# Designing a minibinder against Protein ZBED8

The target was Protein ZBED8, from Arthropoda.

Target sequence: MSKKRKYDESYVKYGFCCMKESDDVEKPQCFLCGKVLANASMKPAKLIEHLKSLHPENASKDLEFFTKKKAQFSKSGTLTKLGFGIPQKPLVEASFRVAYRIAKSKKLHTIGETLIKPCALEMVELVCGLEQRKKLVAIPLSNDVIQSRIVEISCI

Starting minibinder: HLSKSERKKLAKQLKVLVASMKASKRTASANFKRQIAQAEQLAAENGQDPDIQAIIYALKSGKLDVEDGFDQAIFDAENRIDDLQ

Computed backbone of the complex, before any changes:
Amino acid sequence: MSKKRKYDESYVKYGFCCMKESDDVEKPQCFLCGKVLANASMKPAKLIEHLKSLHPENASKDLEFFTKKKAQFSKSGTLTKLGFGIPQKPLVEASFRVAYRIAKSKKLHTIGETLIKPCALEMVELVCGLEQRKKLVAIPLSNDVIQSRIVEISCI
Amino acid sequence: HLSKSERKKLAKQLKVLVASMKASKRTASANFKRQIAQAEQLAAENGQDPDIQAIIYALKSGKLDVEDGFDQAIFDAENRIDDLQ
Repeated sequence: MSKKRKYDESYVKYGFCCMKESDDVEKPQCFLCGKVLANASMKPAKLIEHLKSLHPENASKDLEFFTKKKAQFSKSGTLTKLGFGIPQKPLVEASFRVAYRIAKSKKLHTIGETLIKPCALEMVELVCGLEQRKKLVAIPLSNDVIQSRIVEISCI
Repeated sequence: HLSKSERKKLAKQLKVLVASMKASKRTASANFKRQIAQAEQLAAENGQDPDIQAIIYALKSGKLDVEDGFDQAIFDAENRIDDLQ
């Protein structure tokens, strides 16, 4: 029975709402960028640090601003669940998903080009054949592309 | 169930671990601060280039992510120490 921090509705003024994962542990979620922080960061000092570091233009806004942004965030999430998100071509989607995994694992952006793509091409050629390998060659996994995608995702 | 002596020994080991994690967090935070300062200087020298600004944002976000991970691990370890005492 570990101690867990609880969400306080006053945290809306810092740009955070409550997110529960499947284990009922509450986590603060920034509704300006969607980032979810650990339960240990459920305290004003950590929430203010995130706001000031990543959203400095919003740091001095009032409660009405944050309440409106929270409502917009909730509405946007509902539209995504109904399938109104922007579709991506399969190659670009694959590139972003690989970049996301690299960023989440805290690995260097260079492993996309030096490890992931060569391994994936070898596996696909051996299991599925040369024709399927050719389809994967076009996935954009160069160092510059992965770095750019990590930057775009790192509203994480 | 641990004896009083076993709880005291484990709590002592966890306190050493917490101190180590706090030191690692300080090192990681200092490394991010240096990279951010270098990138901010480069942006100032290049008219606040949007590509450099994006790199600064990624570094700041990464710094907070690493600190968040350390803070969670430290919080959990400190709770275990409290439970043992």

All structures here were modeled, so every effect on binding is a prediction and not a measurement.

## E6->R + Y57->R + E67->L

The first mutant put arginine at position 6 in the binder's first helix, and arginine and leucine at positions 57 and 67 in its second. The starting design could not be placed reliably on the target, so the old residues had no known partners.

Computed binding went down, and the starting design remained the running best. The mutant was also left without a credible placement, so contacts could not explain the decline.

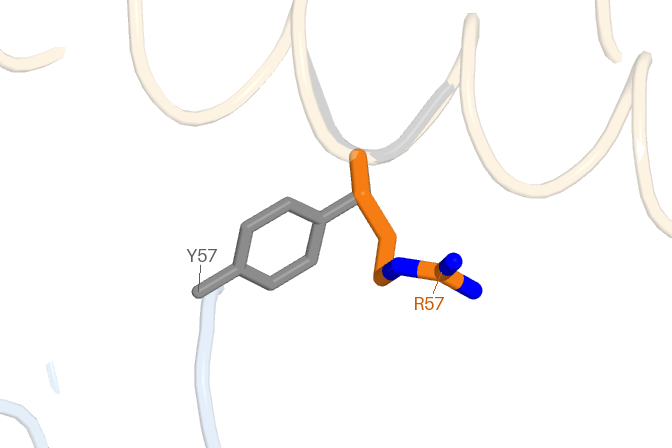
Close-up of Y57->R, with no target residue near enough to draw; in the close-ups, old side chains are gray, new ones orange and target residues blue. The close-ups each come from a single predicted structure, whose polar contacts are dashed; the text counts only contacts that most of the models share.

## E45->Q + A54->W + D71->E

This mutant removed a charge from the first helix, and in the second it added a large aromatic ring and lengthened an acidic side chain. The original residues again had no assignable contacts.

Computed binding rose sharply, and the mutant became the running best, carrying all three mutations forward. The binder now took up a defined position, with E71 resting against target A40 and forming a salt bridge with target K43. Glutamate reaches one methylene farther than aspartate, which may have brought the charge within range of the lysine. Q45 and W54 had no consistent partners, but their contributions could not be separated from that of E71.

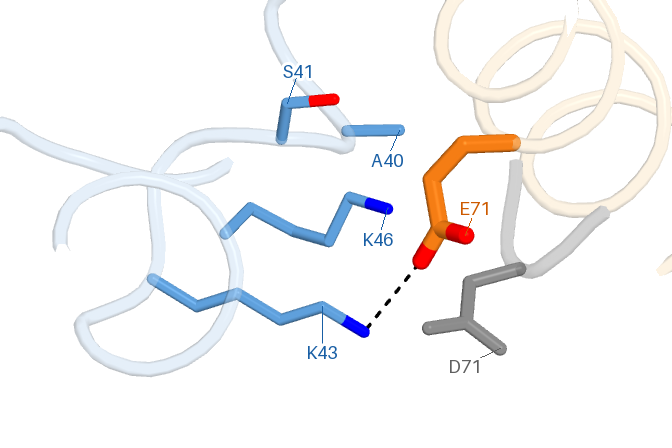
Close-up of D71->E with target A40, S41, K43 and K46.

## L64->K + D76->M + D83->E

All three mutations lay in the second helix. Binder L64 had nestled against target E49, H50 and L54, while D76 and D83 only brushed target K4 and M1, respectively.

The combination was expected to reduce affinity greatly and was discarded. No reliable binding arrangement remained. L64 had the most substantial contacts, making it the likeliest source of the loss. Although lysine might pair with target E49, it probably covered the neighboring histidine and leucine less well than a branched hydrocarbon did.

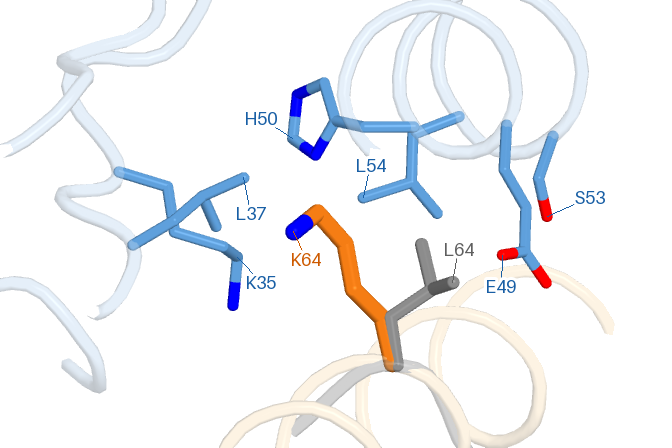
Close-up of L64->K with target K35, L37, E49, H50, S53 and L54.

## K60->F + E67->R

Binder K60 had grazed target S53 and L54. Farther along the second helix, E67 had formed a salt bridge with target K46 while lying near the like charge of target E49.

Computed binding fell steeply, leaving the running best unchanged. The mutant had no settled position. Arginine could in principle have relieved the repulsion from E49, but it would also have turned the attraction to K46 into repulsion. That trade may have been unfavorable, although the bulky F60 could also have interfered.

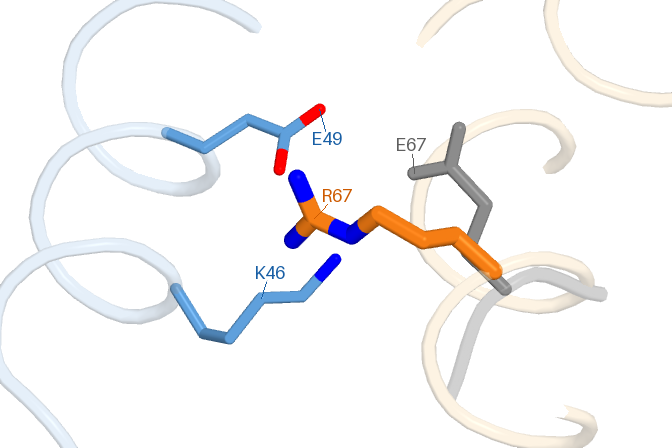
Close-up of E67->R with target K46 and E49.

## Y57->Q + L64->W + E71->V

Binder Y57 and L64 had both leaned on target L54, with L64 also meeting E49 and H50. Binder E71 had contacted target A40 and paired with K43.

A large drop in computed binding followed, and none of the mutations was kept. With no dependable model of the complex, the reasons could only be inferred. Glutamine offered target L54 less nonpolar surface, tryptophan may have overfilled the leucine's space, and valine could not form a salt bridge.

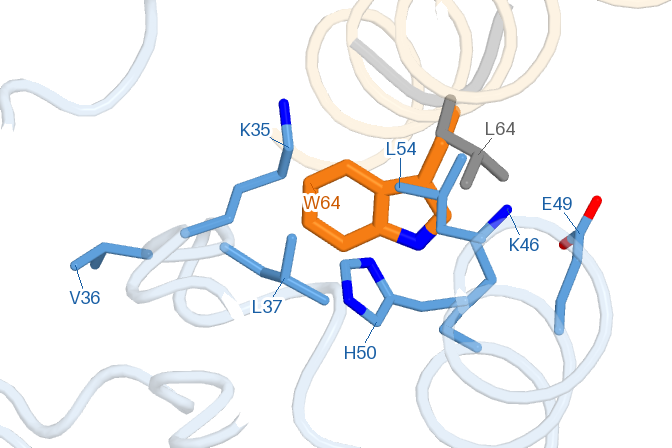
Close-up of L64->W with target K35, L37, K46, E49, H50 and L54.

## W54->Q + A58->W + L64->W

This mutant removed one tryptophan from the second helix and added two. Binder W54 and A58 had lacked persistent contacts, whereas L64 had sat against target E49, H50 and L54.

These changes were expected to reduce affinity severely, and the running best stood. The binder no longer docked convincingly. A second loss involving W64 was consistent with a site too tight for an indole ring, but the companion mutations prevented a firm assignment.

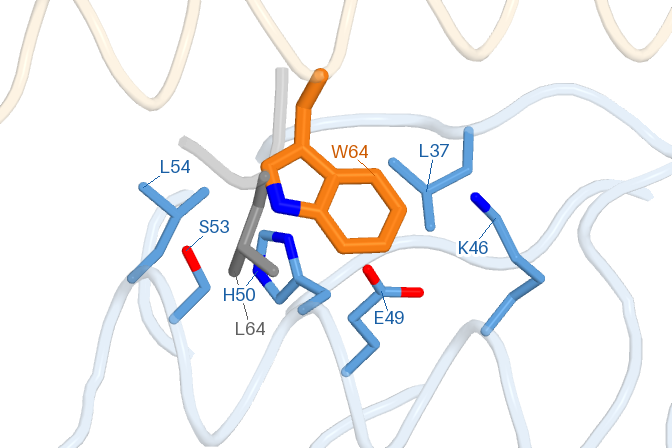
Close-up of L64->W with target L37, K46, E49, H50, S53 and L54.

## W54->Y + E71->D

Both mutations conserved chemical class while reducing size. Binder W54 had no regular partner, and E71 had touched target A40 and bridged to K43.

Computed binding went far down, so the pair was dropped. The mutant's placement was uncertain, as it had been in the starting design, which also carried D71. This suggested that reach mattered as well as charge at position 71, though the loss of tryptophan was an equally untested explanation.

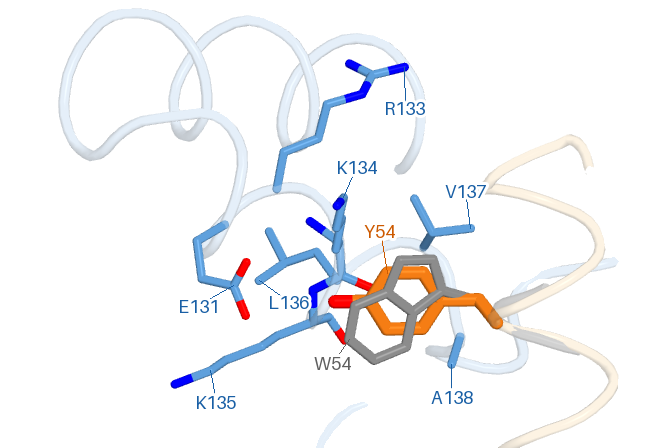
Close-up of W54->Y with target R133, K134, K135, L136 and V137.

## W54->I + D82->Q

Here an aliphatic side chain replaced binder W54, which had made no lasting contact. Near the end of the same helix, glutamine replaced D82, which had lightly touched target K3.

The expected result was a large reduction in affinity, and the running best was retained. The binder shifted, bringing I54 against target Y100 and I153, while Q82 still skimmed K3. A new hydrophobic contact therefore did not guarantee improvement. The shift or the loss of a negative charge near K3 may have outweighed it, but the contacts did not settle the matter.

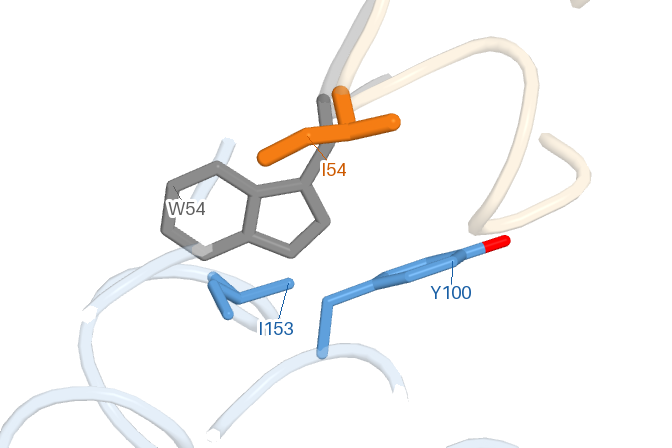
Close-up of W54->I with target Y100 and I153.

## L64->W + Q72->W + N79->D

Binder L64 had contacted target E49, H50 and L54. Binder Q72 had lain against target A38 and A40 and hydrogen-bonded to the backbone of N39 and A40. Binder N79 had both rested on target K3 and hydrogen-bonded to its backbone.

Computed binding dropped heavily, and the mutant was set aside. It had no trustworthy placement. A side-chain amide can both donate and accept hydrogen bonds, which suits it to exposed backbone. Tryptophan and aspartate each offer only part of that ability, so either could have added to any crowding from W64.

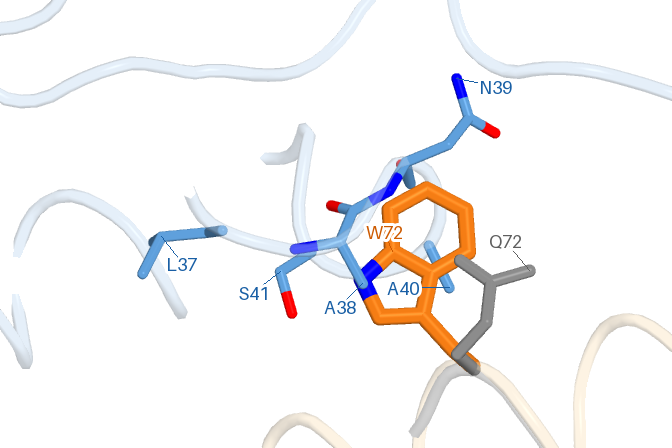
Close-up of Q72->W with target L37, A38, N39, A40 and S41.

## D51->S + Y57->F + Q72->F

Binder D51 had no stable partner, and Y57 had leaned on target L54. Binder Q72 had fitted against target A38 and A40, with hydrogen bonds to the backbone of N39 and A40.

This set was expected to reduce affinity by a wide margin and was not adopted. The complex again became ill-defined. F57 preserved the aromatic ring, whereas F72 had no side-chain group for hydrogen bonding. Position 72 was thus the likelier cause, in keeping with the earlier loss involving W72.

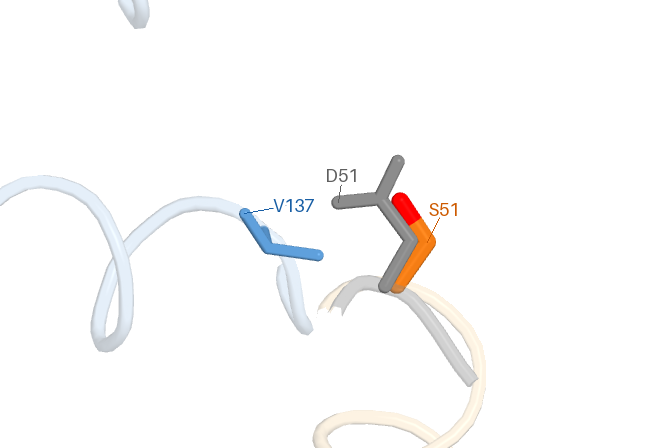
Close-up of D51->S with target V137.

## W54->Q + L64->V

Glutamine replaced binder W54, which had no steady partner, and the shorter valine replaced L64 opposite target E49, H50 and L54.

Computed binding declined greatly, and the running best held. No clear binding position emerged. Valine may have fallen short of the target surface, and it also favors helices less than leucine does. However, every mutant lacking W54 since its introduction had fared badly too, so either mutation could have been responsible.

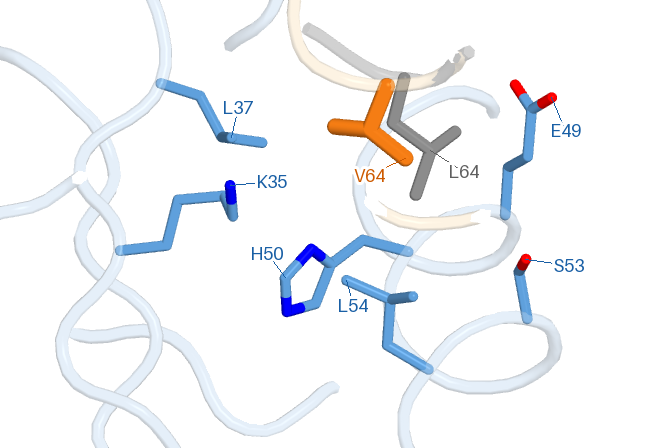
Close-up of L64->V with target K35, L37, E49, H50, S53 and L54.

## D51->A + I56->V + D83->I

This mutant replaced two aspartates in the second helix with nonpolar residues and shortened an isoleucine. Binder D51 and I56 had no consistent contacts, and D83 had only brushed target M1.

Computed binding went up, and all three mutations entered the new running best. The binder shifted so that A51 met target Y100 and the unchanged W54 lay against target R97. V56 remained unengaged, and I83 still only grazed M1. A small, uncharged residue at position 51 may have let this end of the helix approach the target, although its effect was not isolated.

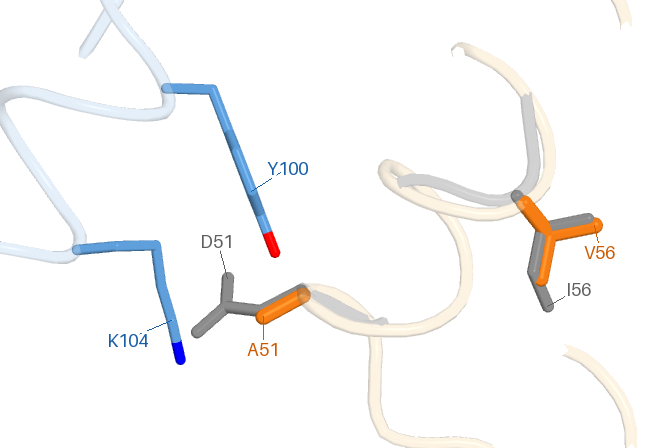
Close-up of D51->A + I56->V with target Y100 and K104.

## A39->K + D49->N

Lysine replaced binder A39 in the first helix, and asparagine replaced binder D49 in the loop between the helices. Neither original residue had touched the target consistently.

The pair was expected to enhance affinity and was carried forward in a new running best. The binder shifted again, with K39 just reaching target I156 and N49 still free of regular contacts. These sparse contacts did not explain the gain, which may have come from the repositioning or the more positive overall charge.

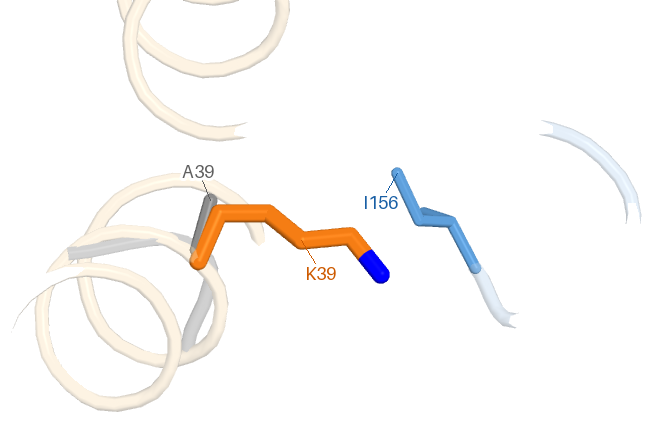
Close-up of A39->K with target I156.

## N49->Y + I55->L + E71->M

Binder N49 had no fixed partner, and I55 had rested on target I156. Binder E71 had lain against target A40 and K46 while forming its salt bridge with K43.

Computed binding plunged, and the mutations were rejected. The binder could no longer be positioned with confidence. Methionine offered length without charge, so its appearance in this mutant, like that of valine and aspartate earlier, fitted a need for both. The other mutations may also have contributed.

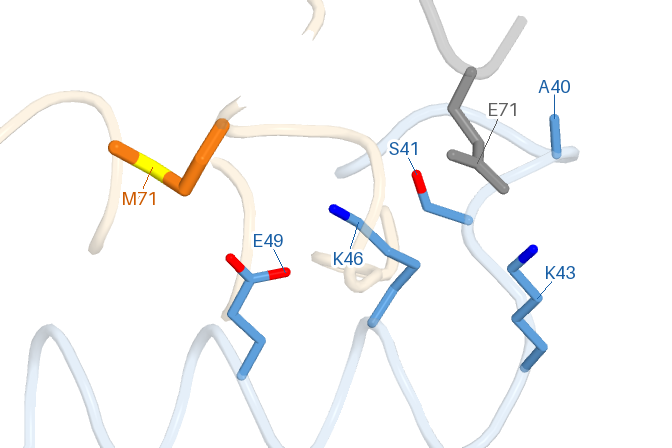
Close-up of E71->M with target A40, S41, K43, K46 and E49.

## D68->Q + E71->V + D82->E

Binder D68 had sat against target L37 and A38, hydrogen-bonding to the A38 backbone and to S41. Binder E71 had contacted target A40 and K46 and paired with K43, while D82 had skimmed target K3.

A large reduction in affinity was expected, so the running best stayed in place. The mutant lacked a reliable bound arrangement. V71 could not keep the salt bridge, and the longer, neutral Q68 probably disturbed the hydrogen bonds made by aspartate.

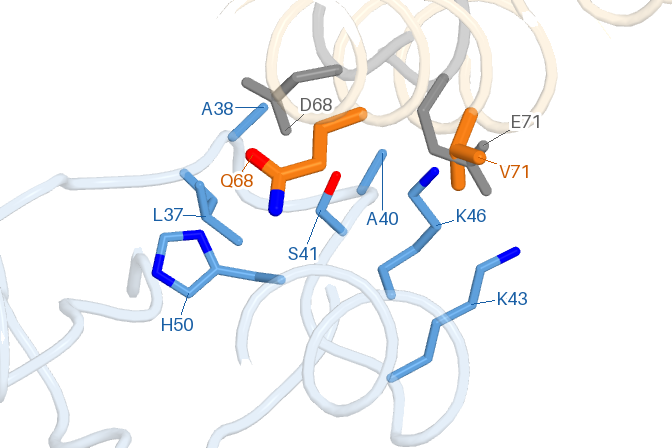
Close-up of D68->Q + E71->V with target L37, A38, A40, S41, K43 and K46.

## The resulting design

The best design overall carried A39->K + E45->Q + D49->N + D51->A + A54->W + I56->V + D71->E + D83->I. Its computed binding was far above that of the starting design, and its interface was modeled with confidence.

Final sequence: HLSKSERKKLAKQLKVLVASMKASKRTASANFKRQIAQKEQLAAQNGQNPAIQWIVYALKSGKLDVEDGFEQAIFDAENRIDILQ

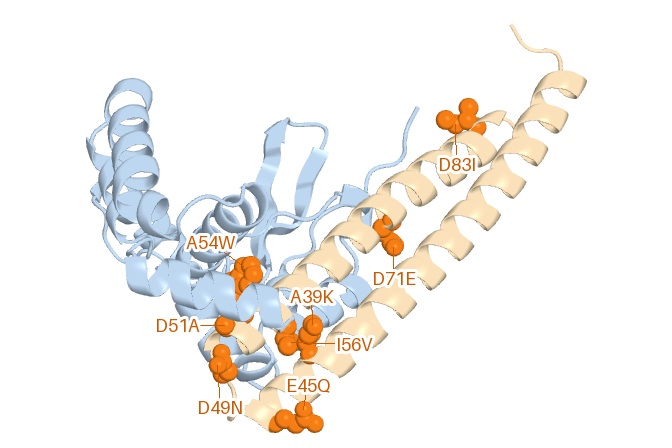
The whole final complex, with the target in pale blue, the binder in pale orange and side chains that differ from the start as orange spheres.

## What the predictions favored

The binder's second helix carried nearly the whole interface. At its start, the predictions favored nonpolar residues: in the final model, A51 met target F96, W54 lay across V92, E93 and F96, and I55 touched I156. Binder Y57, S61 and L64 gathered around target L54, with the medium-sized L64 also covering E49 and H50.

The middle of the helix supplied complementary charges. Binder K63 paired with target E49, D65 with K35, E67 with K46 and E71 with K43. Compact D68 hydrogen-bonded to target A38 and S41, the amides of Q72 and N79 engaged target backbone, and the ring of F75 rested on target K3, R5 and A40. Like charges remained close between binder K25 and target K46, and between binder E67 and target E49.

Because mutations always came in groups, the preferences at single positions were inferences. The predictions favored keeping tryptophan at 54, leucine at 64, acids at 67 and 68, a long acid at 71 and amides at 72 and 79. They argued against enlarging, shortening or charging L64, removing or reversing the charges facing target K43 and K46, and putting aromatic bulk where Q72 bonded to the target's backbone.